A minibinder against a bacterial MarR family regulator

The starting design was a helical minibinder of 90 residues, set against a bacterial MarR family winged helix-turn-helix transcriptional regulator. All structures and outcomes described here were computed, and none was tested experimentally.

Target sequence: MNEYDVLKLENQLCFPLYAAAKEVTRLYTPYLNKIGLTYTQYIVMMVVWDEQEVVVKELGRRLYLDTGTLTPLLKKLEKKGLISLSPLPDDRRSVVVKVTEQGMRLREEAKDIPEKVGSCIPLDRQEAQYLYQEMYKILDKIQGQDKNKIRKE

Starting binder sequence: GETLADYFREDESPDLKRLKRIALRILREAGLEKLVRKLRRARNEFSLFYFFHVYLPRPEFLPAARRIVREALAAGVESPTVEYFRERFR

Computed backbone of the complex, before any changes:
């Protein structure tokens, strides 16, 4: 391999990860448009539909989003009436996200979206389970959640 | 290939059921009722892995997490989830 082969697109793991994620995310667009959500708003709503309420820091941890990205996203959802934001009484630096009644009604409109998108992904169950674990392994290592991460050069 | 609904169908594996039983008992003994409710809904290896990856790795839950992995290994549970978290929750 010559010294410039490392720059060929075919030799980049990052590109198929980026392209696959982008294309799968794009499959949601026609369904999410009908319910007035972007993909990133949708993944926030999936957490709050399940949790009913969640601290913003925990939401960011689960979604791999920093506070600077998450805050304007949450403000748009609050403006749409889908969530409410409030500080904790005993810790003013902690903001809580709560799903509203309108937000819970939106869940019923979204419930069939995962099945419709999933029909476009041609993996068997074993391949999907392997991919699922490898993706979270990558996220864990990059975000520094692996407490066995020790090397500094 | 399979649809997304097919991927996340309930898993009837004896090892998955055994792991879940061990984990539920330990979480109840630790008084971690929110985690108990979350784990009860995990019905396949995907959702069980997600539980271990997302909910368990918090400082306040680490003693329970370590005990779960230790007891699952001692019971001979064969699970991709236990294998992945063996070192992390050592």
């Amino acid at each position: 391999m010559n010294e410039y082969d490392v720059l060929k697109l075919e030799n980049q793991l990052c590109f198929p990860l980026y392209a696959a994620a982008k294309e799968v995310t794009r499959l949601y667009t026609p369904y999410l448009n009908k319910i007035g959500l972007t993909y990133t708003q949708y993944i926030v709503m999936m957490v709050v539909w399940d949790e009913q309420e969640v601290v913003v820091k925990e939401l960011g941890r689960r979604l791999y989003l920093d506070t600077g990205t998450l805050t304007p996203l949450l403000k748009k959802l609050e403006k749409k009436g889908l969530i409410s934001l409030s500080p904790l009484p005993d810790d003013r630096r902690s903001v809580v996200v709560k799903v509203t009644e309108q937000g819970m009604r939106l869940r019923e409109e979204a419930k069939d979206i995962p099945e419709k998108v999933g029909s476009c992904i041609p993996l068997d169950r074993q391949e999907a389970q392997y991919l699922y674990q490898e993706m979270y392994k990558i996220l864990d290592k990059i975000q520094g959640q692996d407490k066995n991460k020790i090397r500094k050069e | 290939g399979e649809t997304l609904a097919d991927y996340f169908r309930e898993d009837e594996s004896p090892d998955l059921k055994r792991l879940k039983r061990i984990a539920l008992r330990i979480l109840r003994e630790a008084g971690l009722e929110k985690l108990v409710r979350k784990l009860r809904r995990a019905r396949n290896e995907f959702s069980l892995f997600y539980f271990f990856h997302v909910y368990l790795p918090r400082p306040e839950f680490l003693p329970a997490a370590r005990r779960i992995v230790r007891e699952a290994l001692a019971a001979g549970v064969e699970s991709p989830t236990v294998e992945y978290f063996r070192e992390r929750f050592r």

The binder's first helix and its flanking loops lay along the target from Pro114 to Tyr132, with Tyr7 hydrogen bonding to the target's backbone. In the binder's fourth helix, Phe46, Phe49, Tyr50 and His53 covered the target helix running from Ala128 to Asp140. Salt bridges joined binder Lys38 and Arg41 to an acidic patch at target Asp50 and Glu51. Each variant was compared with the working design, the best found up to that point.

With leucine 4 changed to lysine, phenylalanine 46 to tyrosine and arginine 58 to proline, the binder was predicted to bind worse. Binder Leu4 had rested on target Pro114, Phe46 had lain against target Ala128, Gln129 and Tyr132, and Arg58 had paired with target Glu58. The variant could not be placed reliably, and no one mutation could be blamed.

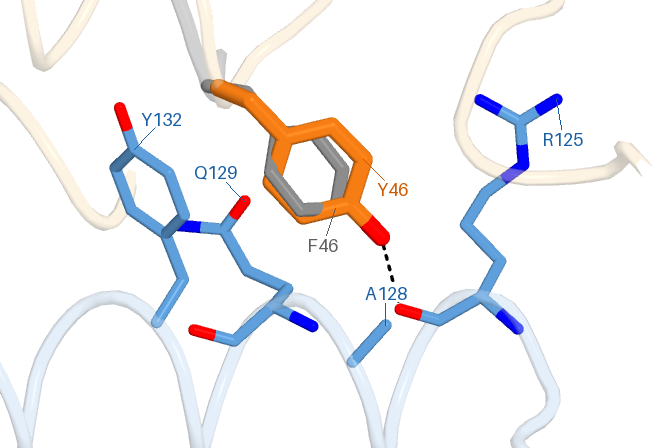
Phenylalanine 46 to tyrosine near target Ala128, Gln129 and Tyr132, with the old side chain gray, the new one orange and target residues blue. Each close-up shows one of several predicted models, with close polar atoms joined by dashes; some don't hold up in repeat predictions, and the text doesn't count them.

Threonine 81 to glutamine, in the sixth helix, appeared neutral for predicted binding. The threonine had only grazed target Gln133, and the longer glutamine found no lasting partner, suggesting that this position contributed little. The starting design was retained.

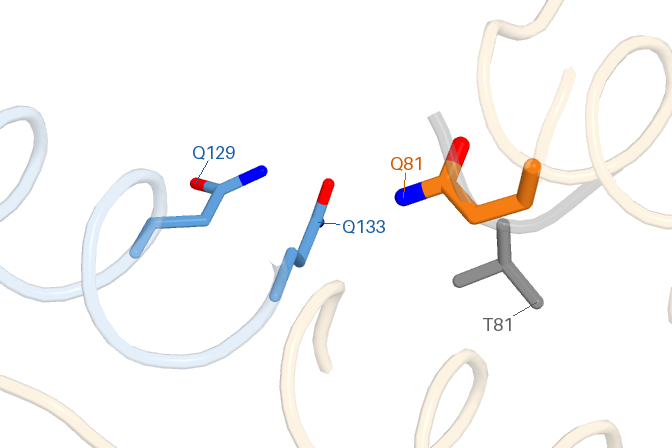
Threonine 81 to glutamine, with target Gln129 and Gln133.

In the threonine 3 to valine variant, predicted recognition of the target was poorer. The threonine, in the binder's opening loop, had brushed target Gly118 and Ser119, and the variant had no dependable placement. Valine has a similar shape but no hydroxyl, so polarity may have mattered, although such light contact did not establish a cause.

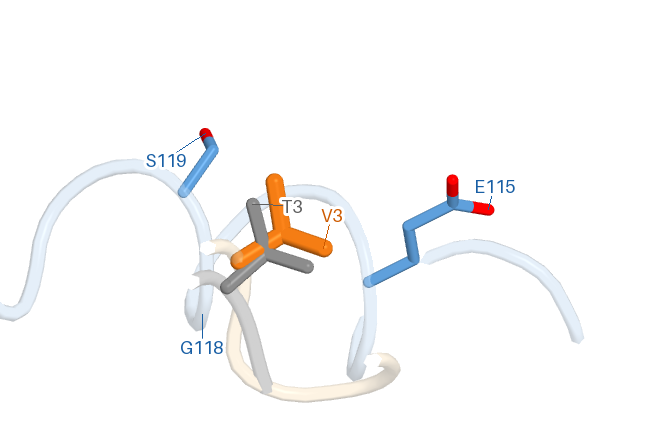
Threonine 3 to valine, with target Glu115, Gly118 and Ser119.

Glutamate 45 to alanine had essentially no effect on computed binding and was not kept. The glutamate, in the fourth helix, had leaned on target Gln129, which the alanine scarcely reached. The long acidic side chain therefore seemed dispensable.

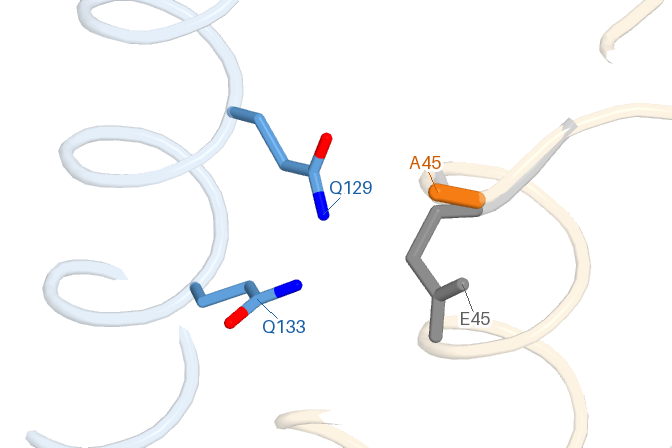
Glutamate 45 to alanine, with target Gln129 and Gln133.

Aspartate 11 to glutamate, glutamate 45 to lysine and valine 54 to leucine were together predicted to weaken binding greatly. Binder Asp11 had been at the fringe of target Arg125, while Val54 had sat against target Arg62 and hydrogen bonded through its backbone to target Arg61. No reliable complex emerged. Tolerating alanine at position 45 did not guarantee tolerating a positive charge, so all three mutations remained suspects.

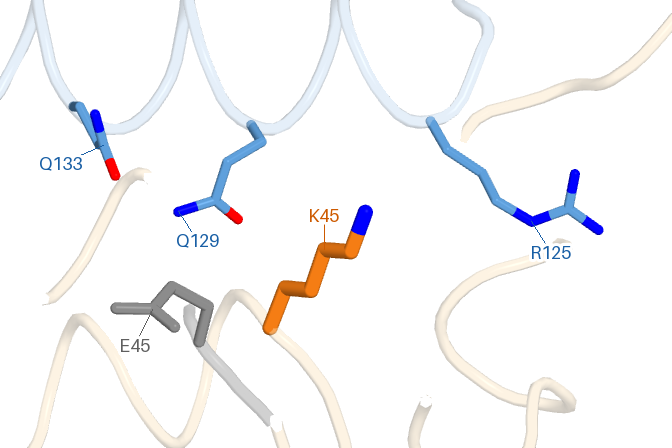
Glutamate 45 to lysine, with target Arg125, Gln129 and Gln133.

For the tyrosine 50 to leucine variant, modelled binding was far weaker than that of the working design. The tyrosine had pressed against target Tyr136 from the fourth helix, and without it the binder had no convincing position. Leucine is hydrophobic but lacks both the flat ring and the hydroxyl, so greasiness alone was apparently insufficient here.

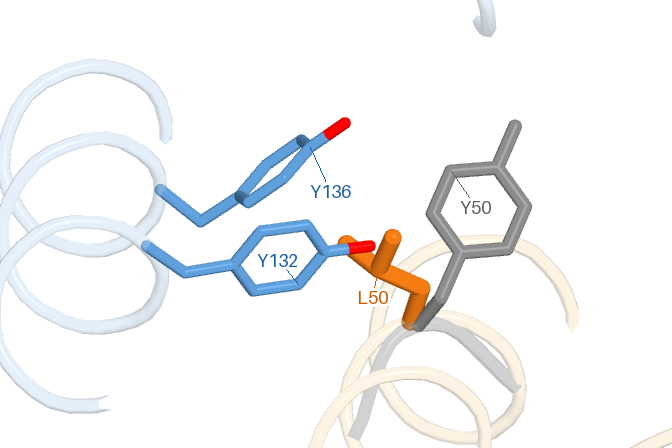
Tyrosine 50 to leucine, laid onto the earlier design's pose, with target Tyr132 and Tyr136.

As for phenylalanine 51 to isoleucine, the binder was expected to bind about as well as before. Neither side chain held a contact with the target, but the binder shifted. Its Leu4 and Ala5 gained backbone hydrogen bonds to target Gly118, and Leu4 also to Ile121, while its Tyr7 lost those to target Ile121 and Leu123. The exchange seemed roughly even, and the mutation was left behind.

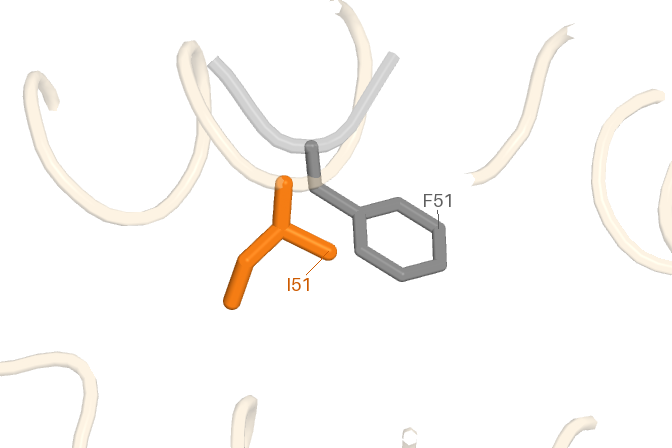
Phenylalanine 51 to isoleucine, with no target residue close enough to draw.

Leucine 4 to serine, asparagine 44 to aspartate and tyrosine 84 to arginine appeared jointly to compromise predicted binding severely. Binder Leu4 had touched target Pro114, Asn44 had skimmed target Arg125, and Tyr84 had lain along target Lys137. The variant could not be positioned with confidence. A small polar residue beside the proline, or a positive charge beside the lysine, could have been costly, but neither was tested alone.

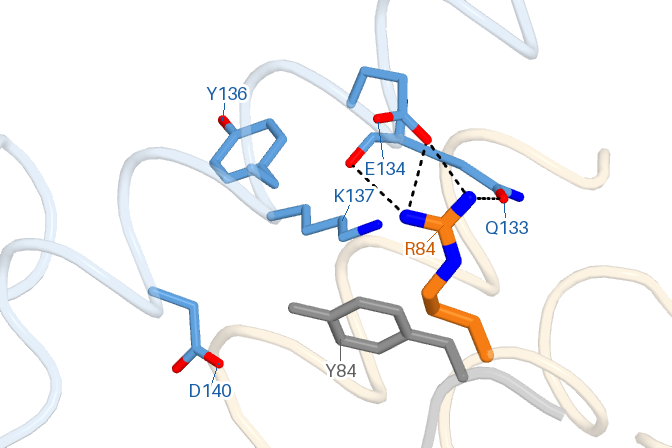
Tyrosine 84 to arginine, with target Gln133, Tyr136, Lys137 and Asp140.

In the arginine 9 to aspartate variant, modelled recognition remained intact. The loop arginine had lain against target Arg125, hydrogen bonding to it through the backbone despite their like charges. Aspartate removed that repulsion but formed no steady contact. The binder shifted, again gaining backbone bonds at its Leu4 and Ala5 while losing contacts at its Tyr7. The starting design remained the working design.

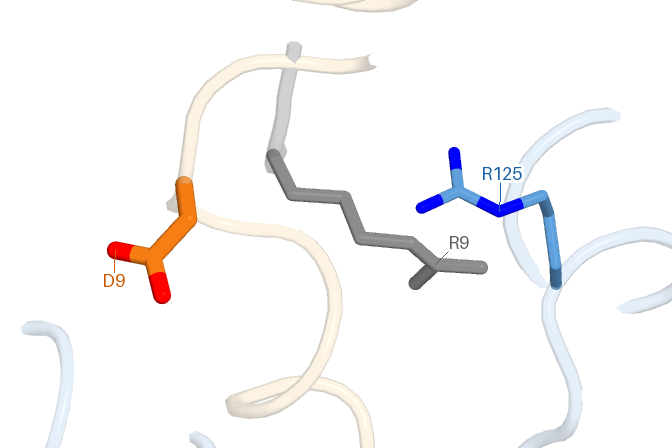
Arginine 9 to aspartate, with target Arg125.

Phenylalanine 8 to tyrosine greatly improved predicted binding. In the first helix, the phenylalanine had met target Tyr132, whereas the tyrosine settled against target Pro114. Binder Leu4 gained backbone hydrogen bonds with target Gly118 and Ile121, and binder Tyr7 lost its bonds to target Ile121 and Leu123. Similar exchanges had accompanied neutral variants, so the ring's new seat was the likelier explanation. Aromatic rings pack well against proline, and the hydroxyl may have favored this position. The variant became the working design.

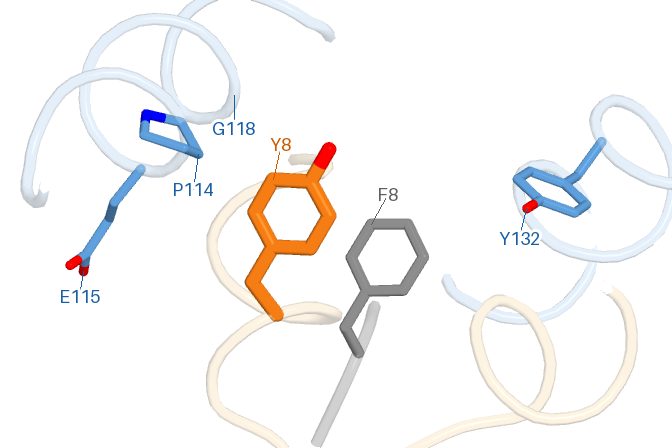
Phenylalanine 8 to tyrosine, with target Pro114, Glu115, Gly118 and Tyr132.

Tyrosine 7 to alanine, lysine 34 to arginine and leucine 56 to lysine were together predicted to strengthen binding. The alanine kept the tyrosine's contact with target Arg125 but not with Gln129. Binder positions 34 and 56, previously without steady partners, now formed salt bridges, Arg34 with target Glu51 and Lys56 with target Asp140. Binder Asp11 also paired with target Arg125, while binder Tyr55 lost its hydrogen bonds to target Glu51 and Arg62. Better charge pairing was a plausible cause, though no mutation was isolated. All three were carried forward.

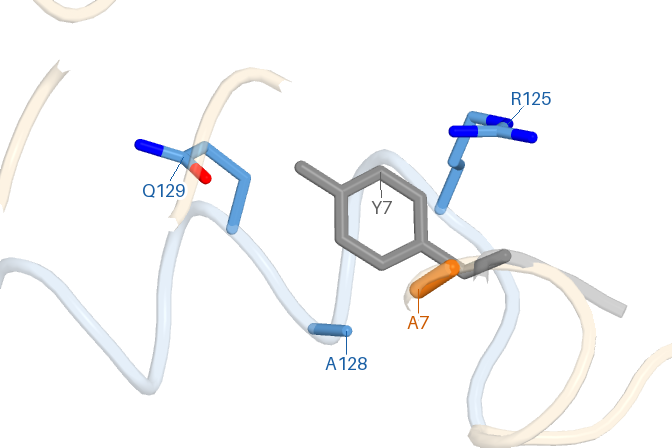
Tyrosine 7 to alanine, with target Arg125, Ala128 and Gln129.

For the histidine 53 to glutamine variant, computed binding was on par with that of the working design. Both side chains lay against target Tyr136, but the histidine hydrogen bonded to target Tyr64 and the glutamine to target Asp140. One polar contact apparently substituted for another, and histidine was retained.

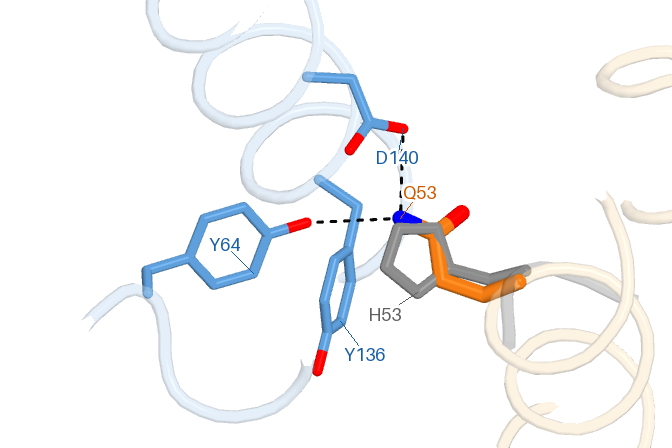
Histidine 53 to glutamine, with target Tyr64, Tyr136 and Asp140.

With aspartate 6 changed to tyrosine, the binder was predicted to bind far worse. The aspartate's backbone had hydrogen bonded to target Arg125, which the tyrosine only grazed, and neighboring binder Ala7 lost its contact with that arginine too. A small acidic residue may have suited the start of the first helix, near a positive charge, better than a bulky ring.

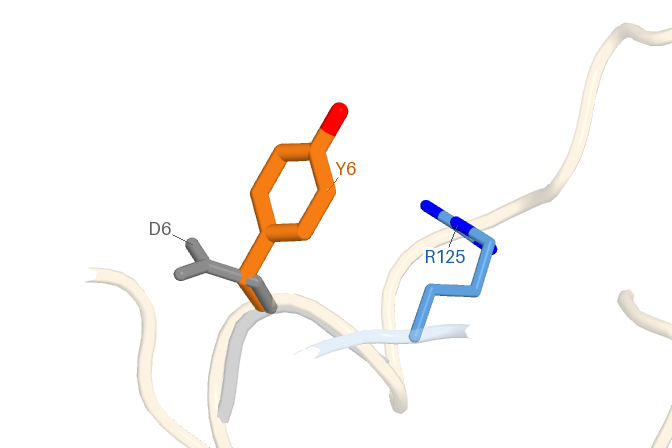
Aspartate 6 to tyrosine, with target Arg125.

Leucine 48 to isoleucine appeared neutral for modelled binding and was not adopted. Neither residue engaged the target steadily from this position in the fourth helix, consistent with the tolerance of a conservative hydrophobic swap.

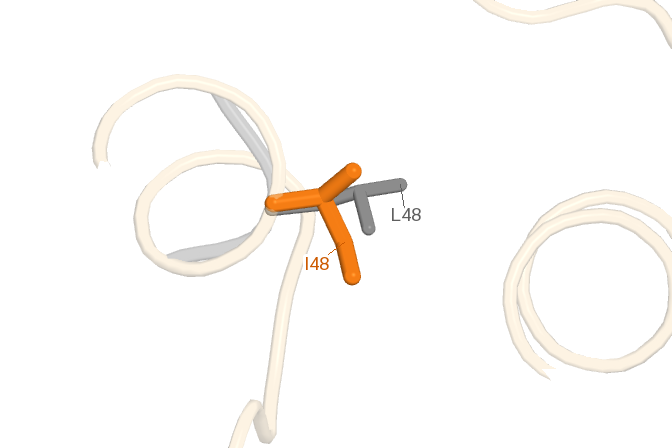
Leucine 48 to isoleucine, with no target residue near enough to show.

In the variant combining glutamate 10 to lysine, histidine 53 to glutamine and phenylalanine 85 to methionine, predicted recognition was poorer. Binder Gln53 made the same contacts as when it had been neutral alone, pointing toward the other mutations or the combination. Binder position 10 stayed at the edge of target Arg125, where lysine might have been repelled. Position 85 had no steady target contact with either residue, though neighboring binder Tyr84 lost touch with target Gln133 and gained a hydrogen bond to Asp140.

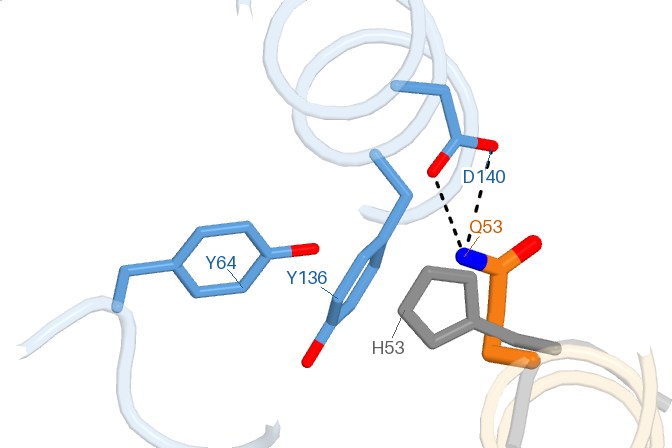
Histidine 53 to glutamine, shown with target Tyr64, Tyr136 and Asp140.

Threonine 3 to serine, phenylalanine 49 to threonine and tyrosine 55 to lysine together weakened computed binding sharply. The serine preserved contact with target Ser119, and the lysine lost only a glancing contact with target Arg62. Binder Phe49 had spanned target Tyr132, Gln133 and Tyr136, whereas threonine touched Tyr132 and hydrogen bonded to Gln133 without reaching Tyr136. Losing the ring was a reasonable explanation, but an unproven one.

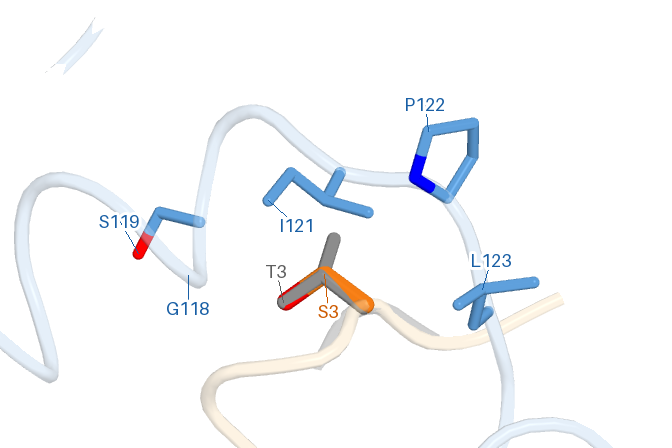
Threonine 3 to serine, with target Gly118, Ser119 and Ile121.

Phenylalanine 51 to valine was predicted to leave binding unchanged and was not kept. Like the phenylalanine and the earlier isoleucine, valine had no lasting target contact, suggesting that a smaller hydrophobic residue sufficed here.

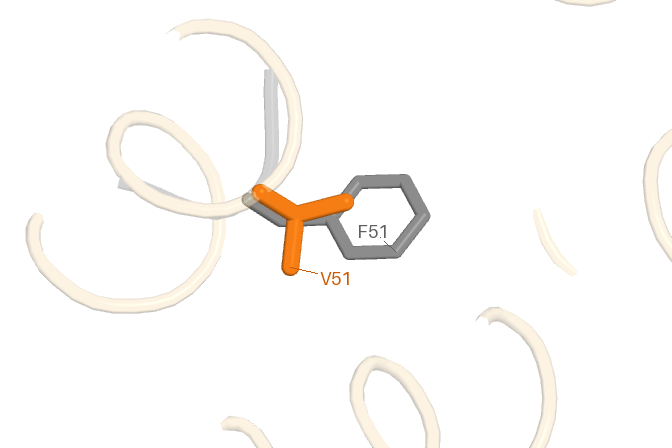
Phenylalanine 51 to valine, with no target residue within drawing range.

The best design overall combined phenylalanine 8 to tyrosine with tyrosine 7 to alanine, lysine 34 to arginine and leucine 56 to lysine. It was predicted to bind far better than the starting design, through a confidently modelled interface.

Final binder sequence: GETLADAYREDESPDLKRLKRIALRILREAGLERLVRKLRRARNEFSLFYFFHVYKPRPEFLPAARRIVREALAAGVESPTVEYFRERFR

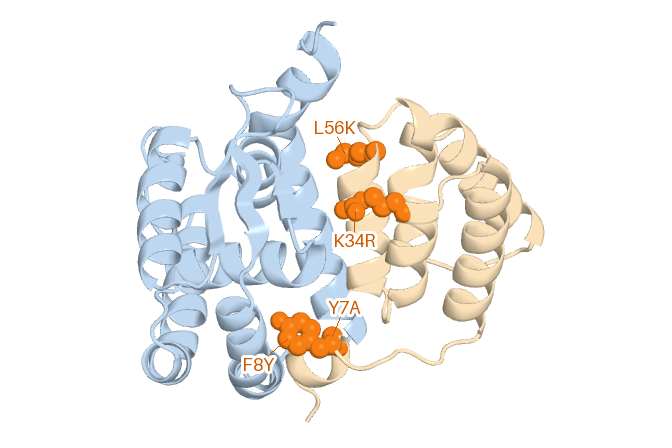
The final complex, with the target pale blue, the binder pale orange and side chains that differ from the start as orange spheres.

For this target, the predictions favored tyrosine at binder position 8, against target Pro114, with the backbone of binder Leu4 and Ala5 bonded to the stretch beginning at target Gly118. They also favored an aromatic face of binder Phe46, Phe49 and Tyr50 along the target helix bearing Tyr132 and Tyr136, although only Tyr50 was tested alone. Binder position 53 accepted either histidine or glutamine as a hydrogen bonding side chain.

Around this core, the favored design matched charges. Binder Arg34, Lys38 and Arg41 faced the target's Asp50 and Glu51 patch, binder Lys56 met target Asp140, and binder Asp11 met target Arg125, with a small alanine nearby at binder position 7. Binder positions 45, 48, 51 and 81 tolerated the single mutations tried, without predicted gain. The clearest changes to avoid in the binder were leucine at 50, tyrosine at 6 and, less severely, valine at 3. Polar replacements for binder Leu4, Phe49 or Tyr84 also warranted caution, though they were disfavored only in combination with other mutations.